The target was an acylphosphatase from Lentisphaerota, a member of a family of small enzymes that hydrolyze acyl phosphates. The site covered a largely helical face, an adjoining loop and the strand beyond it, and the binder was an antibody Fv.

Target sequence: MKIQYEAYLVKITGRVTGVGFRYCTRDFVGQFSEVRGYVRNVASGEVEVLLQGKKEHLDVILAWLAHGPSYARVDEIKINIIPLSDELGYFKIK

Starting Fv: VH: QVQLKQSGAELVRPGASVKLSCKASGYRFLAHYINWLKKRPGQGLEWIARIFPFNGDAYYNENFKDKATLTAEKSSSNVYMQLSSLTSEDSAVYFCARDDVFDIGFSGIAMDVWGTGTTVTVSS VL: DIVMTQSQKFMSTSGGDRVSITCKTSQNVKNLVAWFQQKPGQSPKLLIYSASNRYTGVSDRFTGSGSGTEFIFTISYAQSEDLADYFCHQYYDKVTTFGAGTKLELK

Predicted structure:
């Protein structure tokens, strides 16, 4: 099996703003030093996460995001596959 | 084949502890939460807890936090549930089940693969 | 905890008929409900997720509908292999809960 790189644009809704979601996401994703992208609030109750990296790492991150940190309630997670980009920096909060 | 294999039936005494196992195969073990559930005759399933094998973090139903302890062993792809201070109320069939986000799309989590169950009988 | 109520404990079929099972929830769970089938001596099998989506390989005779607090699971043209226990499951809350089940029996 060859190492697969993927990029995902993830839309998350629920009680996910004002509960430390972005900070917990950065800390969790930070365990994967090669993962690029960002987490940001889009609107009240809506968070966007852009992830680029090795599929095996992204699968772990997505499983975590589906439950979220203990103070959050994730109502819906939508995952869109997007093209790889050479212009992404290290994972950060936007 | 995605599969969860559970350990065999247990006959135990009141006050003892028991450790049940759930062995995963056929998928990326670290990328899926594993849930444990209790089934007693004539009653619905009760969710006990879930564990994330990647880091060993577990989240417990308040009703079971003093009863159950979940651990994961990455090298063997095993999840364990220890039940302590057993009473007759703990006699049940216990299931493990994995969560999946990718195989069913993206609108939530579902327990798509279940183990075969382990019967625990607590006898005086 | 979110209570999942299946008011029908038993249902009978003569075969070939339409069977509908209702699950009511004690609070709004959006569309985050799954339906399972369990036959005697077997593990539960996922049939429907997100209220209305069929899991891979599940017959189109099985359908789900509803949102919020009321959900319906339907078997069109019930067959002998459909004799089983059916239960709903909410995964909206971190403490996930289950209905007590509805047993489909042959008349």
């Amino acid at each position: 099996m060859k190492i697969q790189y993927e990029a995902y644009l993830v839309k998350i809704t629920g009680r996910v703003t004002g509960v430390g979601f972005r900070y917990c996401t950065r800390d969790f994703v930070g365990q994967f030093s090669e993962v690029r992208g960002y987490v940001r609030n889009v609107a009240s109750g809506e968070v966007e996460v852009l992830l680029q990296g090795k599929k095996e790492h992204l699968d772990v991150i997505l499983a975590w995001l589906a439950h979220g940190p203990s103070y959050a309630r994730v109502d819906e997670i939508k995952i869109n596959i997007i093209p790889l980009s050479d212009e992404l920096g290290y994972f950060k909060i936007k | 084949q995605v599969q969860l294999k559970q350990s065999g039936a247990e006959l135990v005494r009141p006050g003892a502890s028991v450790k049940l196992s759930c062995k995963a195969s056929g998928y990326r073990f670290l990328a899926h939460y594993i849930n444990w559930l209790k089934k007693r005759p004539g009653q619905g399933l009760e969710w006990i807890a879930r564990i994330f094998p990647f880091n060993g973090d577990a989240y417990y139903n308040e009703n079971f936090k003093d009863k159950a302890t979940l651990t994961a062993e990455k090298s063997s792809s095993n999840v364990y549930m220890q039940l302590s201070s057993l009473t007759s109320e703990d006699s049940a069939v216990y299931f493990c089940a994995r969560d999946d986000v990718f195989d069913i799309g993206f609108s939530g989590i579902a327990m798509d693969v279940w183990g075969t169950g382990t019967t625990v009988t607590v006898s005086s | 905890d979110i209570v999942m109520t299946q008011s029908q404990k038993f249902m009978s079929t003569s075969g070939g008929d339409r069977v509908s099972i209702t699950c009511k929830t004690s609070q709004n769970v959006k569309n985050l409900v799954a339906w399972f089938q369990q036959k005697p001596g077997q593990s539960p099998k996922l049939l429907i997720y997100s209220a209305s989506n069929r899991y891979t390989g599940v017959s189109d005779r099985f359908t789900g509908s509803g949102s919020g607090t009321e959900f319906i699971f339907t078997i069109s043209y019930a067959q002998s292999e459909d004799l089983a226990d059916y239960f709903c499951h909410q995964y909206y809350d971190k403490v996930t809960t289950f209905g007590a089940g509805t047993k489909l029996e042959l008349k």

Every structure and binding outcome here was computed, and none came from a measurement. Numbering is sequential along each chain. Binder residues are marked VH or VL, and unmarked residues belong to the target.

In the starting model, VH covered a hydrophobic patch formed by Phe28, Val60, Ala63 and Trp64, reaching acidic Glu56 and Asp59 on one side and His67 on the other. VL met the loop around Ser70 and the strand carrying Arg73 and Asp75. Each mutant was made from, and compared with, the best design at that point, which I call the parent.

Predicted binding after VH p.Asp103Thr was stronger. Neither side chain at this CDR-H3 position made a steady contact with the target. Elsewhere, VH Phe54 picked up Gln31 and VH Phe102 let go of Leu62. Removing a negative charge may have helped near an acidic surface, but the contacts offered no clear explanation. This mutant became the parent.

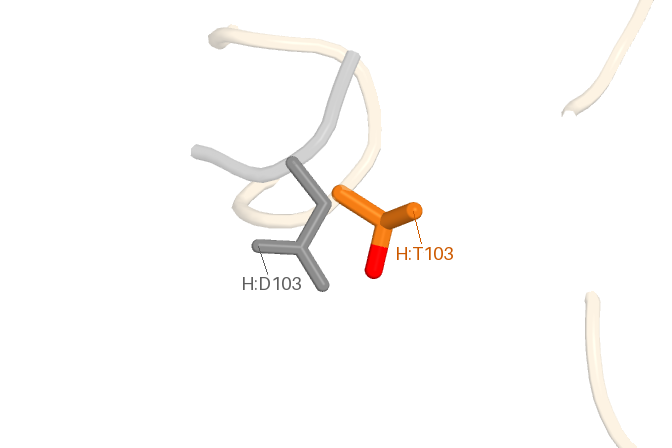
VH p.Asp103Thr, with the old side chain gray and the new one orange; target residues, blue in the close-ups, were too distant to draw here. In every panel, a dashed line is a polar contact in that particular model; a bond that most other predictions lack is treated as absent in the text.

With VH p.Tyr33Phe included, the binder was expected to track the parent closely. The CDR-H1 tyrosine had rested against His67, and phenylalanine kept that contact while also reaching Trp64. The hydroxyl therefore seemed dispensable, but removing it brought no advantage, and the parent was kept.

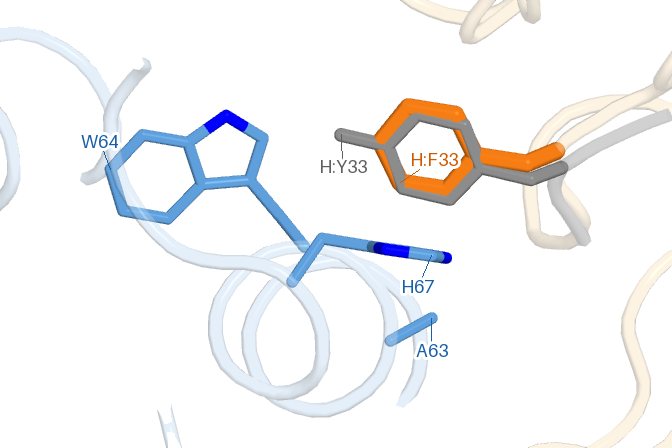
VH p.Tyr33Phe beside target Ala63, Trp64 and His67.

VH p.Phe102Leu seemed neutral for binding in the prediction. In the parent, this CDR-H3 ring lay against Asp59 and Ala63, whereas leucine found no steady partner. Since those contacts could go without an evident cost, they probably contributed little on balance. The mutation was not carried forward.

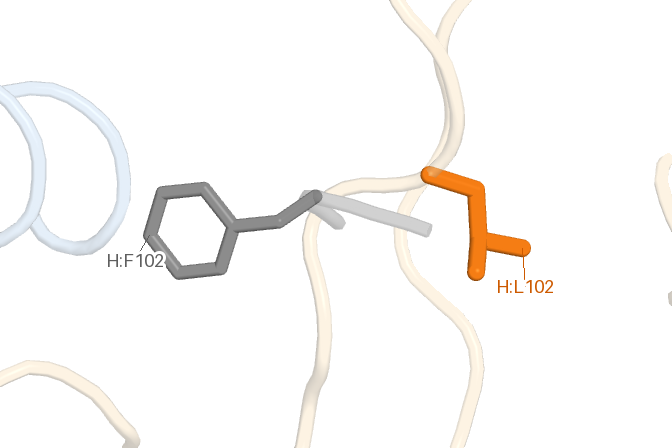
VH p.Phe102Leu, with the old binder laid onto the new pose and no target residue near enough to draw.

For the binder carrying VL p.Leu32Lys, the modelled association with the target was favored over the parent's. The CDR-L1 leucine had only grazed Asp75. Lysine lay against that residue and donated a hydrogen bond to its backbone. A long, positively charged side chain plausibly suited this acidic stretch of strand better than a hydrocarbon, although the new bond was not a salt bridge. This mutant, which retained VH Thr103, became the parent.

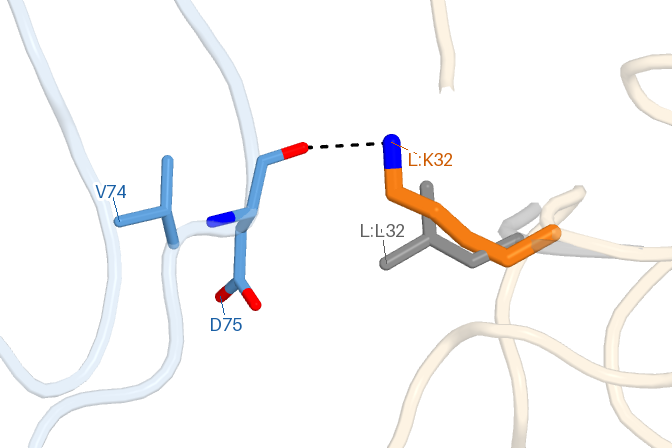
VL p.Leu32Lys with target Val74 and Asp75.

After VH p.Phe106Leu, computed binding was weaker. The CDR-H3 phenylalanine had bridged Leu62 on the helix and Ile77 and Ile79 on the strand, while leucine left that hydrophobic cluster and touched Lys78 instead. Other contacts shifted too, with VH Phe102 trading Ala63 for Leu62. The smaller side chain probably could not span helix and strand as the ring had, and the parent stayed.

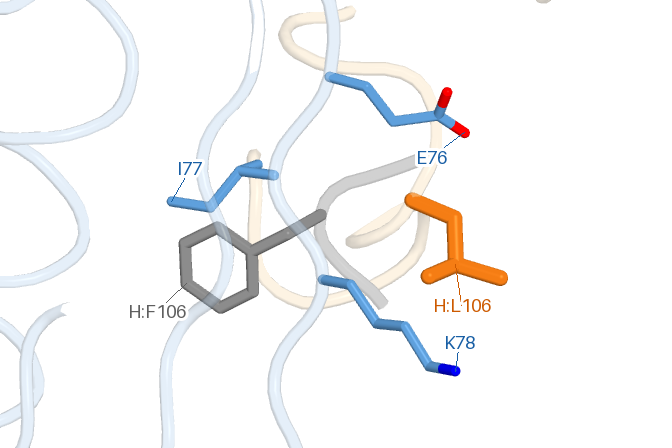
VH p.Phe106Leu with target Glu76, Ile77 and Lys78, the old binder laid onto the new pose.

As long as it carried VH p.Phe52Trp, the binder was predicted to underperform the parent by a wide margin. This CDR-H2 position sat on the hydrophobic patch, and both rings touched Phe28, Val60, Ala63 and Trp64, so the contacts alone did not explain the loss. My inference was that the larger indole fitted poorly where a phenyl ring already matched the surface. Phenylalanine was retained.

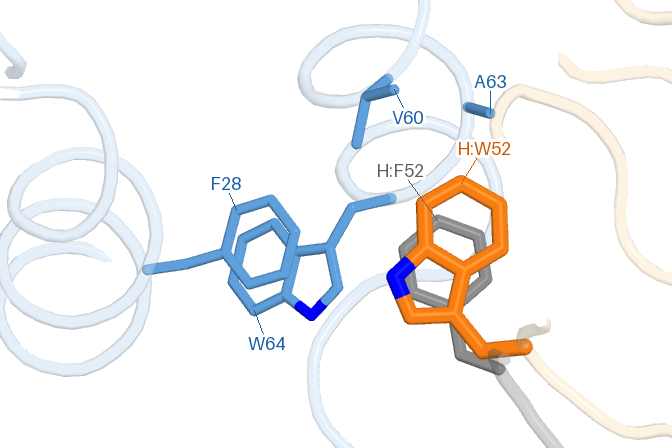
VH p.Phe52Trp against target Phe28, Val60, Ala63 and Trp64.

VH p.Phe102Tyr seemed to hurt predicted binding. Tyrosine preserved the ring's contacts with Asp59 and Ala63 and added a hydrogen bond to the Asp59 backbone. Because leucine had been tolerated here, the hydroxyl was the likelier problem. A polar group gives up water to enter an interface, and its new bond may not have repaid that cost. The parent was unchanged.

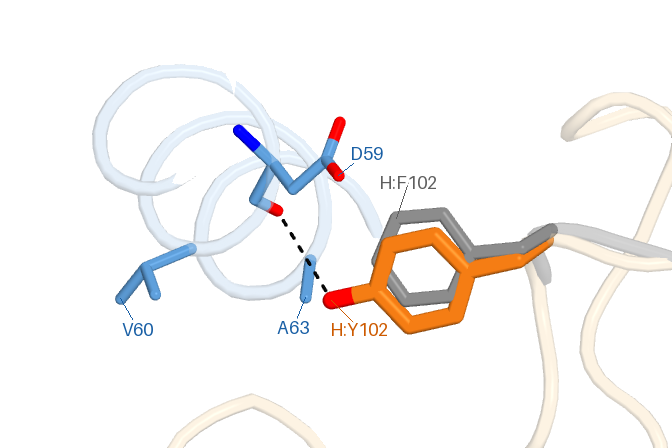
VH p.Phe102Tyr alongside target Asp59, Val60 and Ala63.

For the VH p.Arg28Ile mutant, the computed association was disfavored relative to the parent. The CDR-H1 arginine had leaned on Asp59 and formed a salt bridge with it, though it also came near the like charge of Lys55. Isoleucine made no lasting contact, and a new salt bridge between VL Lys32 and target Glu76 did not rescue the mutant. Either the lost charge or a hydrophobic group in polar surroundings could have been responsible. Arginine stayed.

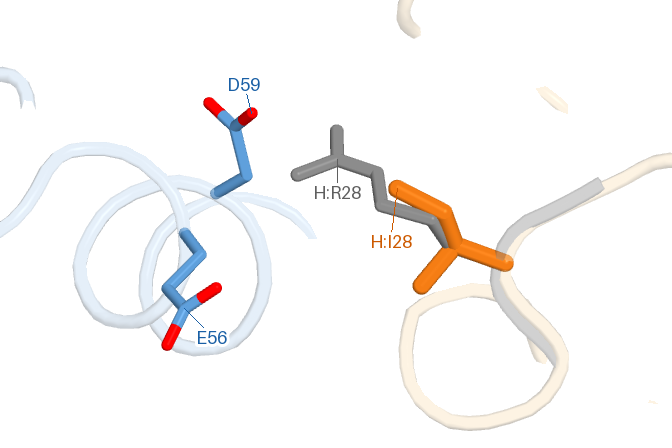
VH p.Arg28Ile near target Glu56 and Asp59.

Modelled binding after VH p.Tyr59His was about the same. The CDR-H2 tyrosine had sat against Ser70, which histidine only brushed, and VL Lys94 also lost touch with that serine. Close packing around Ser70 thus appeared to matter little, and the parent was kept.

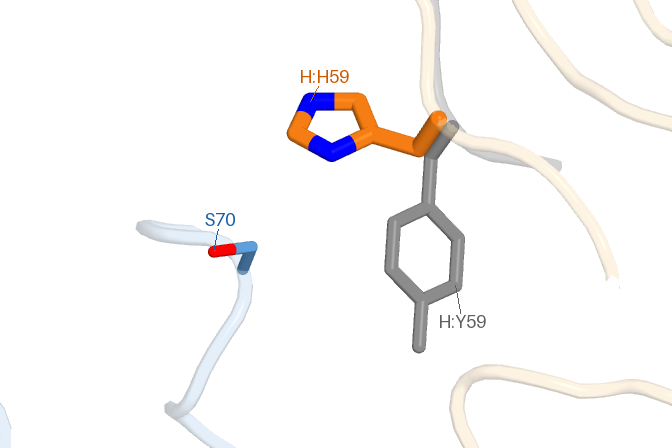
VH p.Tyr59His next to target Ser70.

With VH p.Tyr59Leu in place, the binder was expected to stay level with the parent. Leucine also loosened the contact with Ser70, while VH Arg50 gained a hydrogen bond to His67. Taken with the histidine result, this suggested a permissive position that did not need a ring. The mutation was not adopted.

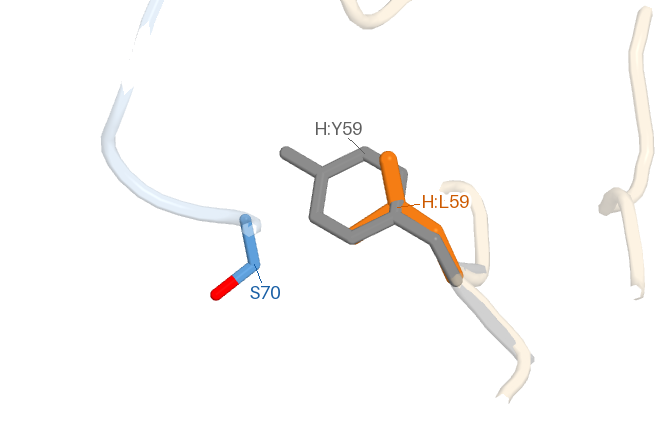
VH p.Tyr59Leu next to target Ser70.

VH p.Tyr33Ile appeared to weaken binding in the model. Isoleucine still touched His67, as tyrosine had, and VH Asp99 closed in on that histidine, but VH Ile109 lost Ala66. Given the tolerance for phenylalanine, a branched aliphatic group was probably a poor substitute for a flat ring against the imidazole. The parent remained.

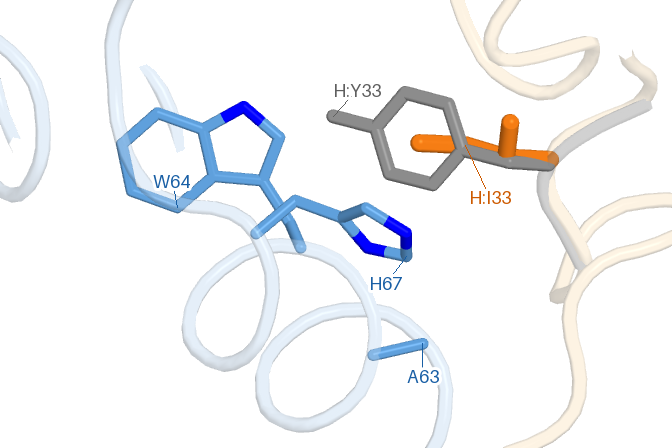
VH p.Tyr33Ile with target Ala63, Trp64 and His67.

For the binder carrying VH p.Tyr33His, predicted association was less favorable than for the parent. Histidine kept the His67 contact and added Ala63, while VH Phe102 lost Ala63 and the CDR-H1 contacts around Glu56 and Asp59 rearranged. Aromaticity alone was apparently insufficient, perhaps because the smaller, more polar ring suited the edge of the hydrophobic patch less well. Tyrosine was retained.

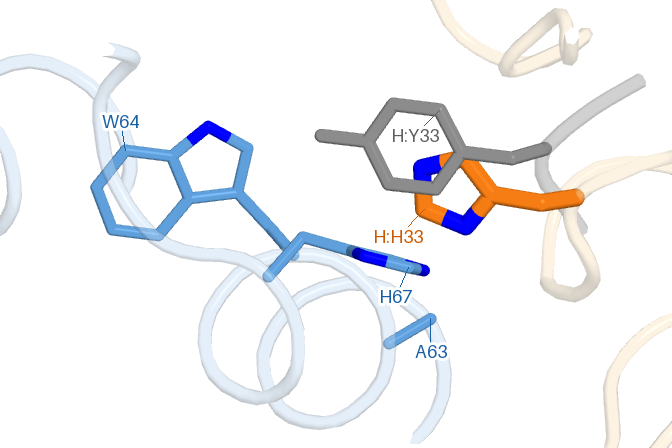
VH p.Tyr33His with target Ala63, Trp64 and His67.

Binding after VH p.Arg28Trp was predicted to be weaker. Tryptophan spread over Glu56, Asp59 and Val60 but could not reproduce arginine's salt bridge to Asp59. As with isoleucine, a hydrophobic side chain had been placed beside carboxylates, and covering them without a countercharge was probably costly. The parent stayed.

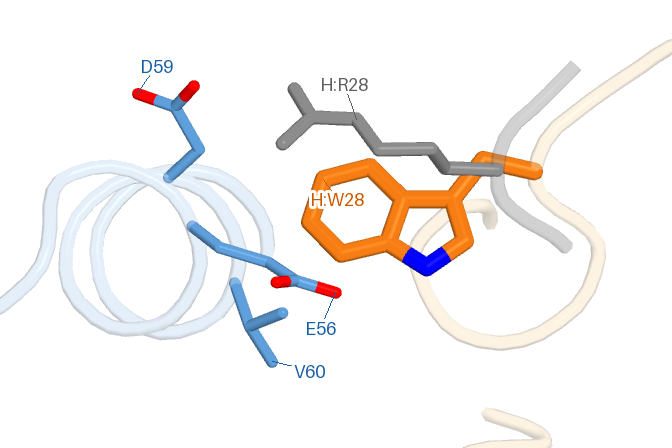
VH p.Arg28Trp beside target Glu56, Asp59 and Val60.

With VH p.Arg28Ser included, the binder was computed to follow the parent closely. Serine had no steady contact, giving up both the salt bridge to Asp59 and the unfavorable approach to Lys55. Loss of the salt bridge alone therefore could not account for the isoleucine and tryptophan results. More likely, this charged rim accepted polar side chains and disfavored bulky hydrophobic ones. Serine was not carried forward.

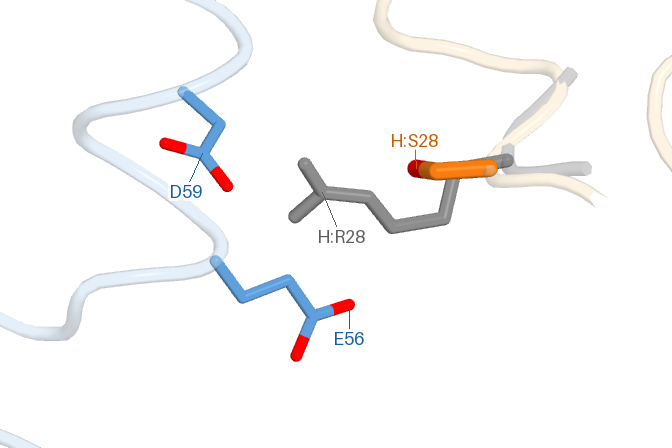
VH p.Arg28Ser near target Glu56 and Asp59.

VL p.Tyr92His looked neutral for predicted binding. The CDR-L3 tyrosine had both lain against Arg73 and hydrogen-bonded to it, and histidine kept only the packing. That hydrogen bond seemed to add little, possibly because water could satisfy the arginine just as well. The parent was kept.

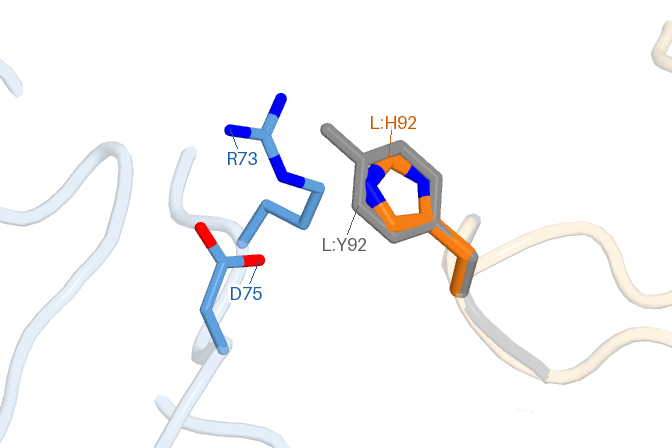
VL p.Tyr92His with target Arg73 and Asp75.

For the VH p.Tyr33Arg mutant, modelled association was disfavored relative to the parent. Arginine maintained contact with His67 and added a hydrogen bond to the Ala63 backbone. Among the accompanying shifts, however, VH Asp99 lost its hydrogen bond to His67 and VH Phe52 came away from Val60. A flexible, charged side chain seemed unable to support its neighbors as the ring had, and tyrosine stayed.

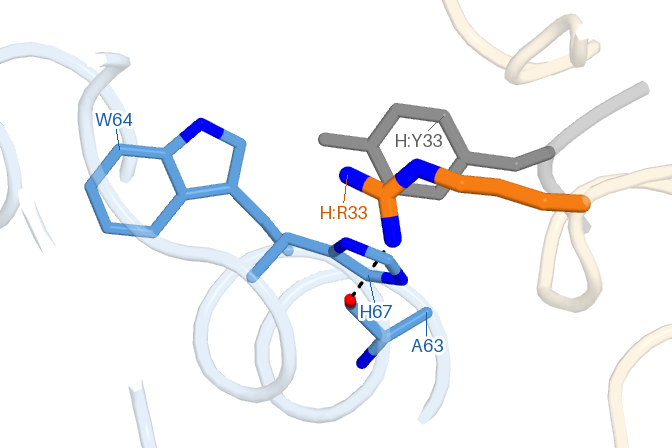
VH p.Tyr33Arg with target Ala63, Trp64 and His67.

Predicted binding after VL p.Lys94Met was far weaker. The CDR-L3 lysine had donated hydrogen bonds to the backbone of His67, Gly68 and Pro69 and rested against Ser70. Methionine, similar in reach but lacking the ammonium group, held none of these contacts, and VH Tyr59 and VH Phe106 lost Ser70 and Leu62, respectively. The lysine had probably anchored the Fv by capping the carbonyls exposed where the helix ended. The mutation was not kept.

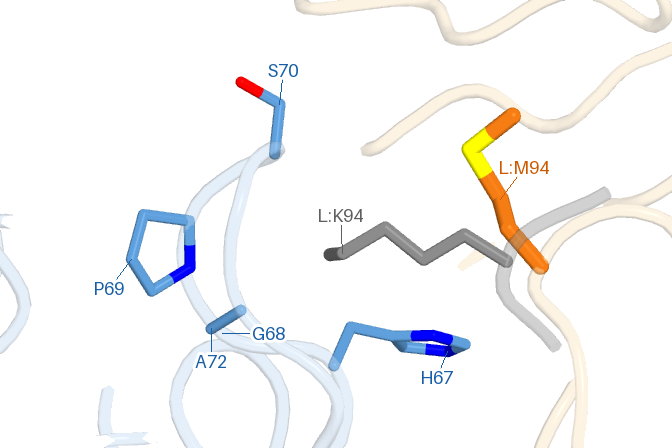
VL p.Lys94Met with target His67, Gly68, Pro69, Ser70 and Ala72.

The best design overall carried VH p.Asp103Thr and VL p.Leu32Lys. It was predicted to bind far better than the starting Fv, and its interface was modelled with confidence.

Final Fv: VH: QVQLKQSGAELVRPGASVKLSCKASGYRFLAHYINWLKKRPGQGLEWIARIFPFNGDAYYNENFKDKATLTAEKSSSNVYMQLSSLTSEDSAVYFCARDDVFTIGFSGIAMDVWGTGTTVTVSS VL: DIVMTQSQKFMSTSGGDRVSITCKTSQNVKNKVAWFQQKPGQSPKLLIYSASNRYTGVSDRFTGSGSGTEFIFTISYAQSEDLADYFCHQYYDKVTTFGAGTKLELK

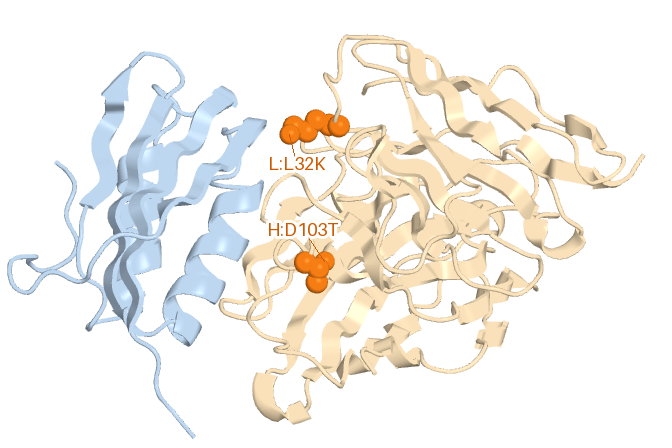
The whole final complex, with the target pale blue, the binder pale orange and the side chains changed by VH p.Asp103Thr and VL p.Leu32Lys as orange spheres.

Taken together, the predictions favored well-fitted rings on the target's hydrophobic surfaces and lysines at its exposed backbone. The rings were VH Phe52 on the patch around Phe28 and Trp64, VH Phe106 between Leu62, Ile77 and Ile79, and tyrosine or phenylalanine at VH position 33 against His67. The lysines were VL Lys94 at the end of the helix and VL Lys32 at Asp75. Threonine was also preferred to aspartate at VH position 103, despite having no steady contact. There was more latitude at VH position 59, which accepted histidine or leucine, at VL position 92, which accepted histidine, and at VH positions 28 and 102, which accepted serine and leucine, respectively.

The predictions argued most strongly against enlarging VH Phe52 to tryptophan or replacing VL Lys94 with methionine. They also disfavored shrinking VH Phe106 to leucine, giving up the six-membered ring at VH position 33, adding a hydroxyl to VH Phe102 and placing a bulky hydrophobic residue at VH position 28. An extra contact or hydrogen bond was no guarantee of better predicted binding, which seemed to depend more on matching each side chain's shape and polarity to the surface beneath it.